# Binder design review: a Chitinophaga DUF4279 protein

The target is a DUF4279 domain-containing protein from Chitinophaga, possibly a single domain of it.

Target sequence: MTSENRKTETKVSLKIHDFDCSIDEITTLVGIVPTKVLQKGDLLPNRNIEMHRKFSSWILESGMDISASVEEHIDALINTISPRIKVLKDLIITYNGELAIVIYAYSECNIGAYIDKEKLGILLDLGVALDIDIYFLNDAEATANAANDILE

Starting minibinder: SFSKSLFIEENIDKIIDDGDVSDDDKKDLKELLKSFLDVIEEYEKSQKDDDDDDDDDDFTKRDLIAEMREILHNFFPPKGPLSQKAKKIIKKLN

In silico complex, binder last:
Amino acid sequence: MTSENRKTETKVSLKIHDFDCSIDEITTLVGIVPTKVLQKGDLLPNRNIEMHRKFSSWILESGMDISASVEEHIDALINTISPRIKVLKDLIITYNGELAIVIYAYSECNIGAYIDKEKLGILLDLGVALDIDIYFLNDAEATANAANDILE
Amino acid sequence: SFSKSLFIEENIDKIIDDGDVSDDDKKDLKELLKSFLDVIEEYEKSQKDDDDDDDDDDFTKRDLIAEMREILHNFFPPKGPLSQKAKKIIKKLN
Repeated sequence: MTSENRKTETKVSLKIHDFDCSIDEITTLVGIVPTKVLQKGDLLPNRNIEMHRKFSSWILESGMDISASVEEHIDALINTISPRIKVLKDLIITYNGELAIVIYAYSECNIGAYIDKEKLGILLDLGVALDIDIYFLNDAEATANAANDILE
Repeated sequence: SFSKSLFIEENIDKIIDDGDVSDDDKKDLKELLKSFLDVIEEYEKSQKDDDDDDDDDDFTKRDLIAEMREILHNFFPPKGPLSQKAKKIIKKLN
């Protein structure tokens, strides 16, 4: 029996939203190149509507593989931001900061995460909201992933 | 795909009607949800073998959801109940 056919995929990002200054100013203040930026006023990429982004976002992903645990993602993010925590606290207090945890669950897998008190203390000190979002995928994508696992 | 369009048309008021959403915001949200149906249709087309000559066909359901999340969350600020409604919408379209 093969319980390892059940998988999760996880992304964790530190995000700062809705700031008044430019994205370049945020990047300069933090001293870390973001993984992704979204610019206020940019046209939404869907060509069927003419809507514009209502705020800017500065997004730093953990850099971990999507198969890594929530805990591993958070450790990697903390290691990356640790030299700049004072600056990040100030930005997150001023604007809108969050740690976004997105989990994609394939098949009937169990989901769990352990965030120890050192990590929780750092996140609390940083002042981020914790945004956890879980999506259960039970269609062709789950079947394709299972087929690939058989080849391993 | 057409059933998800019917779902949106039949349930838009349930999804967003909580008294703090203006008529303009309701219109914008409805148009945004229709754009998500276009994204879903493009995804479903890419899963069919109608175009055999592409060699980079890695767009997954995860990528679809991530794209919808990016669009929806950047349109509704993360500060409260409208952001939570955005998440519910993406989950219902999934």

All structures and binding outcomes described here are computational predictions, not measurements.

## 1. Binder position 75

With alanine in place of Phe75, in the binder's third helix, predicted affinity is essentially unchanged. Both side chains rest against the target's Met51, which suggests that this contact needs no aromatic ring. The starting design remains the incumbent, the best design so far.

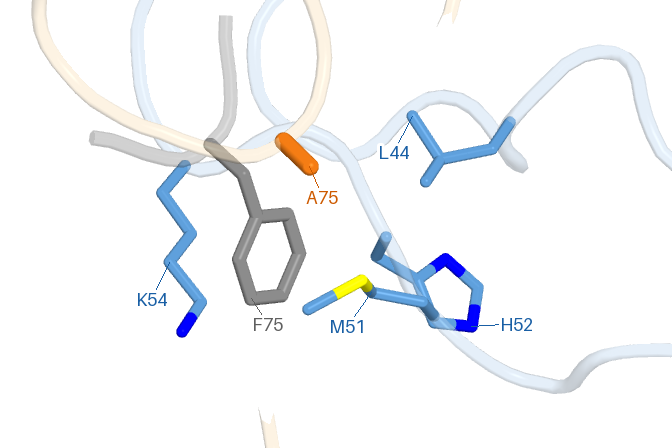
Alanine (orange) in place of binder Phe75 (gray), with target Leu44, Met51, His52 and Lys54 (blue). In every panel, a dashed line is a polar contact in that particular model; the text goes by what most predictions agree on, which may be fewer bonds.

## 2. Binder position 62

Tyrosine in place of Arg62, also in the third helix, is expected to reduce affinity. Arginine forms a salt bridge with the target's Glu9 and lies against its Ile66 and Tyr104. Neutral tyrosine cannot supply that charge, but the mutant has no reliable pose, so the explanation is tentative. The incumbent stands.

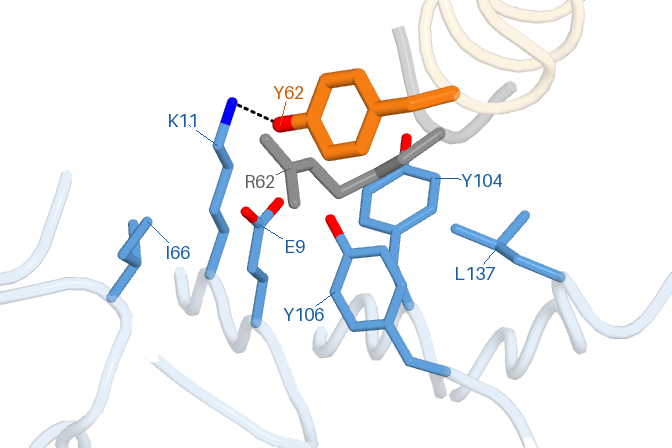
Tyrosine in place of binder Arg62, with target Glu9, Ile66, Tyr104 and Leu137.

## 3. Binder position 62

Predicted affinity decreases with tryptophan in place of Arg62. Again the mutant cannot be placed with confidence. Both aromatic results are consistent with a site that prefers a flexible, positive side chain able to reach the target's Glu9. Arginine stays.

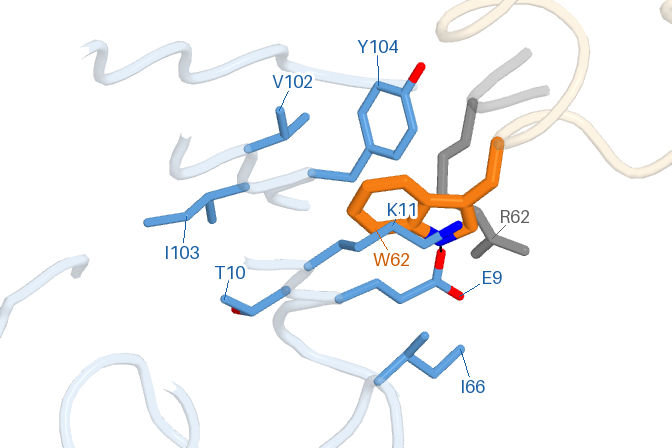
Tryptophan in place of binder Arg62, with target Glu9, Lys11, Ile66 and Tyr104.

## 4. Binder position 83

Arginine in place of Ser83, in the fourth helix, is expected to enhance affinity. Serine has no stable target contact, whereas arginine forms salt bridges with the target's Glu98 and Asp131. Elsewhere, binder Glu42, Phe59 and Glu67 engage the target loop at Asn48, Arg47 and Asn46, respectively, so the benefit need not come from the charge pairing. This mutant becomes the incumbent.

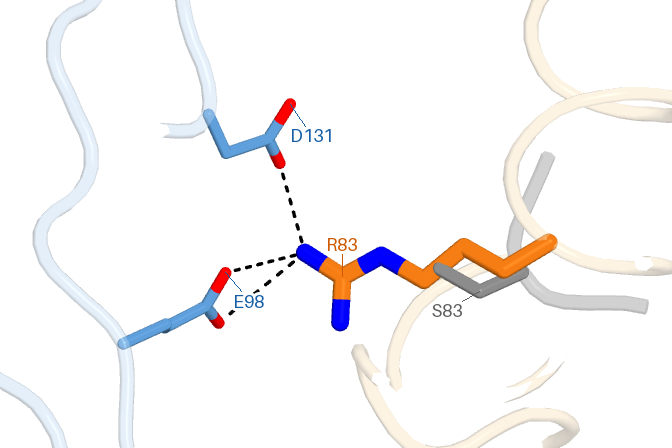
Arginine in place of binder Ser83, with target Glu98 and Asp131.

## 5. Binder position 87

With tyrosine in place of Lys87, in the fourth helix, predicted affinity decreases. Lysine pairs with both Asp131 and Asp133 on a target strand. Tyrosine offers only a hydrogen bond to Asp131, and the binder shifts. A neutral ring probably suits these carboxylates less well, and lysine is retained.

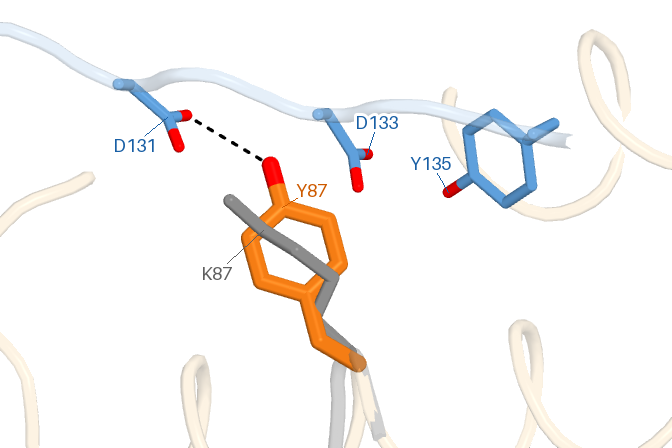
Tyrosine in place of binder Lys87, with target Asp131, Asp133 and Tyr135.

## 6. Binder position 7

Tyrosine in place of Phe7, in the first helix, is expected to reduce affinity. The ring's contact moves from the target's Ile150 to Leu151, while binder Val39, Glu42 and Phe59 lose their hold on target residues 47–49. The added hydroxyl may disturb nonpolar packing, with effects that reach this loop. The substitution is dropped.

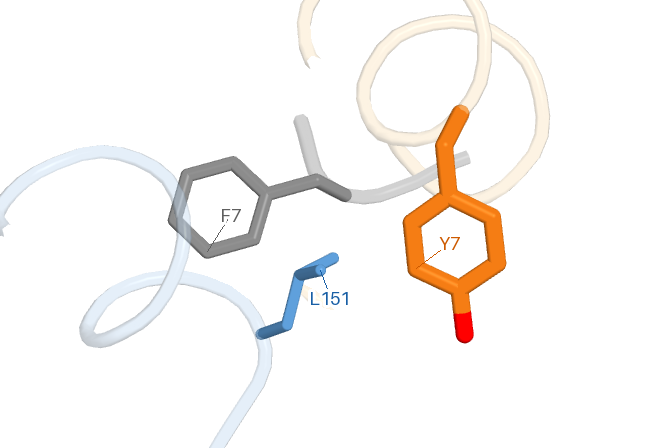
Tyrosine in place of binder Phe7, with target Leu151 and the old binder superimposed on the new pose.

## 7. Binder position 79

Tyrosine in place of Lys79, in the loop after the third helix, leaves predicted affinity about level. Lysine only grazes the target's Asn96, and tyrosine finds no lasting partner. Neighboring binder Pro78 loses contact with the target's His17, Asn96 and Glu98 at no evident cost, suggesting a tolerant edge of the interface. The incumbent is kept.

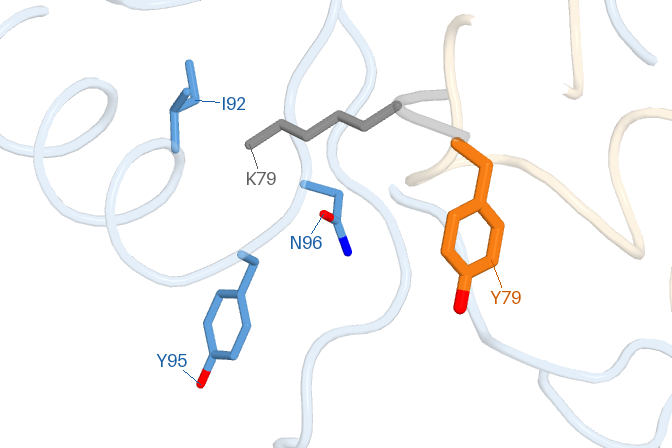
Tyrosine in place of binder Lys79, with target Ile92, Tyr95 and Asn96.

## 8. Binder position 70

Predicted affinity decreases when the third helix carries tyrosine in place of Glu70. Both residues touch the target's Pro45, but only glutamate forms a salt bridge with its Arg53. Binder contacts with target residues 47–49 also rearrange. The missing negative charge is a plausible cause, and glutamate stays.

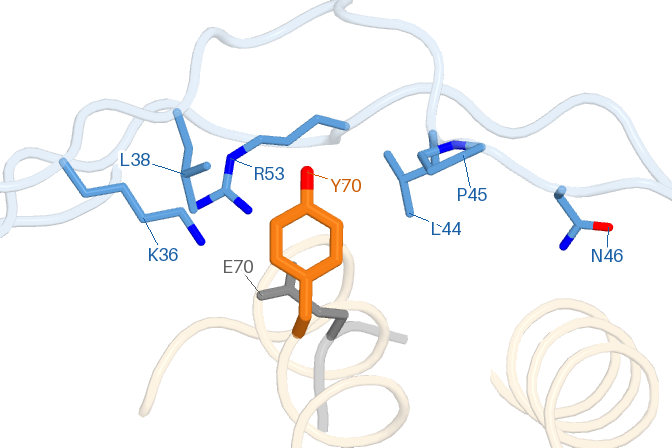
Tyrosine in place of binder Glu70, with target Leu44, Pro45, Asn46 and Arg53.

## 9. Binder position 83

With asparagine in place of Arg83, predicted affinity increases. The salt bridges to the target's Glu98 and Asp131 disappear, and asparagine makes no consistent target contact, although binder Glu67 gains a hydrogen bond to the target's Asn46. Those bridges are evidently dispensable, and the local contacts do not explain why asparagine outperforms both arginine and serine. The mutant is the new incumbent.

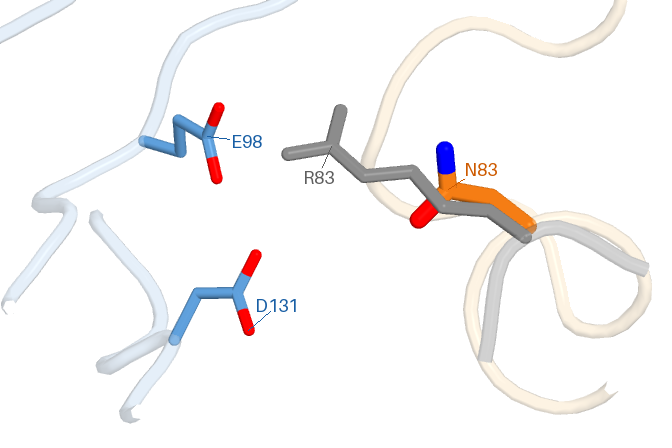
Asparagine in place of binder Arg83, with target Glu98 and Asp131.

## 10. Binder position 65

Leucine in place of Ile65, in the third helix, is expected to reduce affinity sharply. Either isomer sits against the target's Tyr135, but in the mutant, binder Arg62 loses contact with the target's Leu137. This modest change hardly accounts for so large an effect. The target's sheet may require the shape of isoleucine, which branches closer to the backbone. Isoleucine is retained.

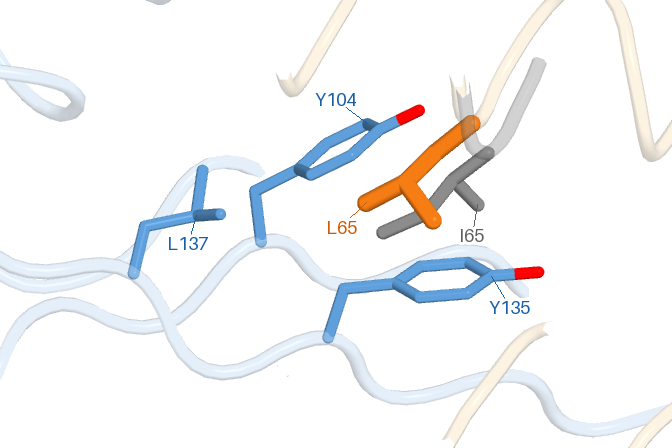
Leucine in place of binder Ile65, with target Tyr104, Tyr135 and Leu137.

## 11. Binder position 75

With glutamine in place of Phe75, predicted affinity decreases. Phenylalanine lies against the target's Met51, whereas glutamine merely brushes Met51 and Lys54. Binder His73 also loses contact with the target's His17 and Phe55. Since alanine is tolerated in the starting design, polarity seems a likelier problem than the absent ring. The incumbent is unchanged.

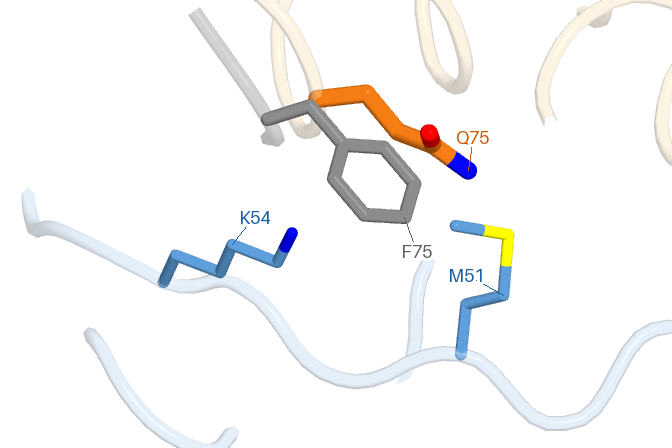
Glutamine in place of binder Phe75, with target Met51 and Lys54.

## 12. Binder position 58

Glutamine in place of Asp58, in the acidic loop before the third helix, is expected to enhance affinity. A marginal contact with the target's Arg47 becomes a hydrogen bond involving the backbone. Further along, binder Arg62 gains a hydrogen bond to the target's Tyr106, and binder Glu70 and His73 engage its Leu151. Removing a charge from this crowded run of aspartates may let the loop and helix settle better. This mutant takes over as the incumbent.

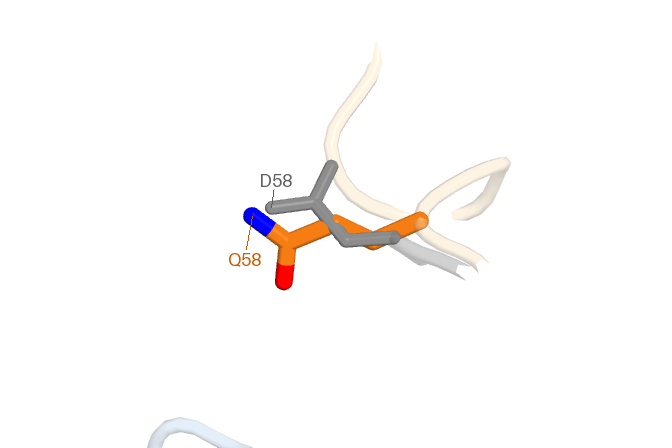
Glutamine in place of binder Asp58, with no target residue near enough to be drawn.

## 13. Binder position 57

Predicted affinity holds about steady with lysine in place of Asp57, in the same loop. Each side chain only skims the target's Arg47, and no other contacts change. Tolerance of a charge reversal suggests that this position contributes little. The substitution is not carried forward.

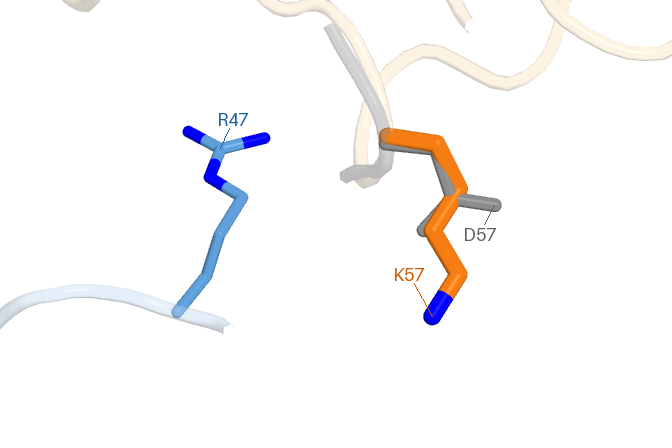
Lysine in place of binder Asp57, with target Arg47.

## 14. Binder position 39

With leucine in place of Val39, in the second helix, predicted affinity decreases steeply. Valine nestles against the target's Ile49, while leucine makes only a glancing contact with its Asn46. The binder shifts, separating its Thr60 and Lys61 from the target's Glu141 and its Arg62 from the target's Tyr106. The longer side chain may not fit beside the target loop. Valine stays.

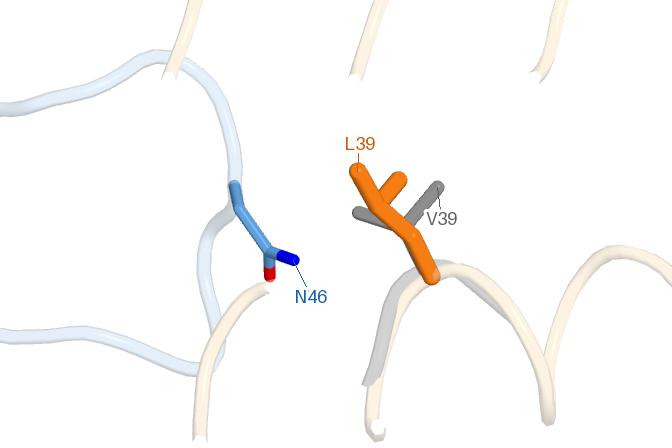
Leucine in place of binder Val39, with target Asn46 and the old binder superimposed on the new pose.

## 15. Binder position 87

Arginine in place of Lys87 is expected to reduce affinity. It preserves the salt bridges to the target's Asp131 and Asp133, so the local contacts offer no explanation. Elsewhere, binder Thr60 leaves the target's Glu141 and binder Glu70 leaves its Leu151. Together with the tyrosine result, this suggests that lysine's slim shape matters as well as its charge. The incumbent stands.

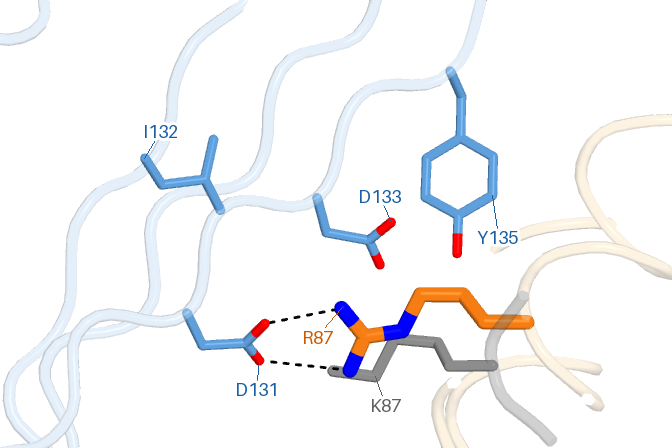
Arginine in place of binder Lys87, with target Asp131, Asp133 and Tyr135.

## 16. Binder position 75

With glutamate in place of Phe75, predicted affinity decreases. The mutant trades this position's contact with the target's Met51 for a salt bridge to its Lys54, and binder Thr60 and Glu70 release the target's Glu141 and Leu151, respectively. An exposed ion pair is probably a poor exchange for nonpolar contact, consistent with the alanine and glutamine results. Phenylalanine is kept.

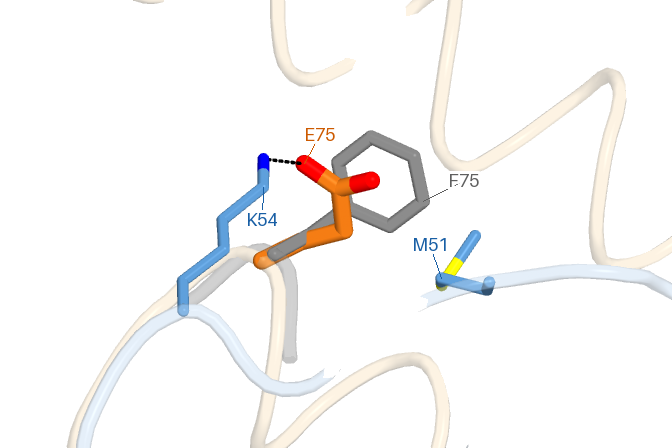
Glutamate in place of binder Phe75, with target Met51 and Lys54.

## 17. Binder position 39

Alanine in place of Val39 is expected to reduce affinity greatly. The contact with the target's Ile49 gives way to a faint one with its Arg47. The binder moves, and its Glu42, Phe59 and Thr60 lose packing against the target's Asn48, Arg47 and Glu141, respectively. Since a larger and a smaller side chain both shift the pose, valine's size appears to help position the binder. The incumbent is retained.

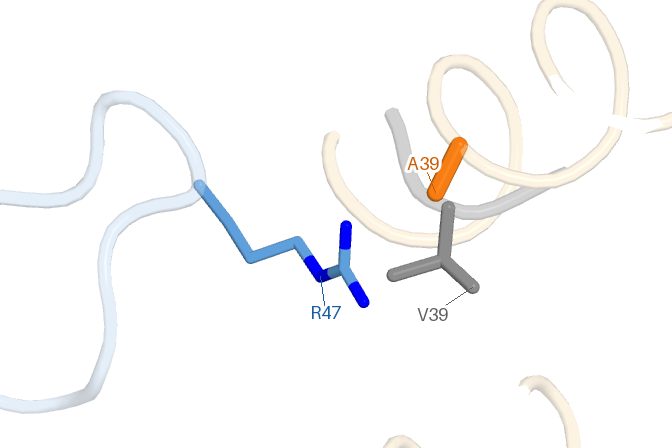
Alanine in place of binder Val39, with target Arg47 and the old binder superimposed on the new pose.

## The final design

The best design is mutant 12, carrying glutamine in place of Asp58 and asparagine in place of Ser83. Its predicted affinity is far higher than the starting design's, and its interface is modelled with confidence.

Final sequence: SFSKSLFIEENIDKIIDDGDVSDDDKKDLKELLKSFLDVIEEYEKSQKDDDDDDDDDQFTKRDLIAEMREILHNFFPPKGPLNQKAKKIIKKLN

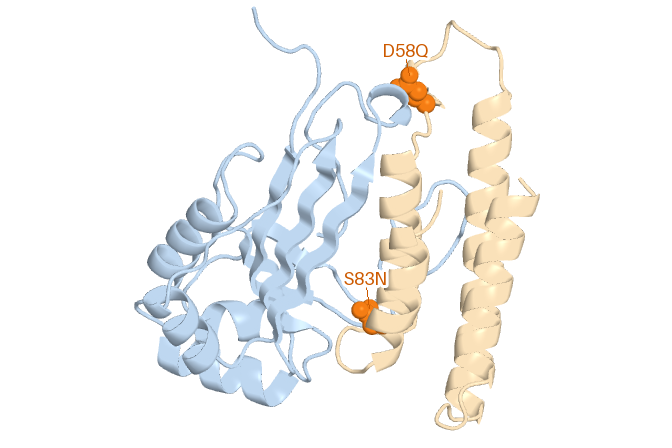
The final complex, with the target pale blue, the binder pale orange and the side chains that differ from the start as orange spheres.

## What this target wants from a binder

The predictions favor closely fitted nonpolar side chains at binder positions 39 and 65: valine against the target's Ile49 and isoleucine against its Tyr135. Even conservative substitutions there bring the largest predicted losses. Position 75 is best kept nonpolar beside the target's Met51, with either phenylalanine or alanine, and position 7 prefers phenylalanine to tyrosine.

Among charged residues, the predictions favor binder Arg62 facing the target's Glu9, binder Glu70 facing its Arg53, and lysine specifically at binder position 87, facing its Asp131 and Asp133. Neutral amides do best among the residues tried at binder positions 58 and 83, while positions 57 and 79 appear tolerant. Binder Glu67, Arg69, His73, Asn74 and Lys91 also support the modelled interface but remain untested.

The predictions argue against aromatic replacements for binder Arg62, Glu70 or Lys87, against polar residues at position 75, and against resizing Val39. They also caution against judging a substitution by its salt bridges alone, since predicted affinity falls when position 75 gains one and rises when position 83 gives its own up.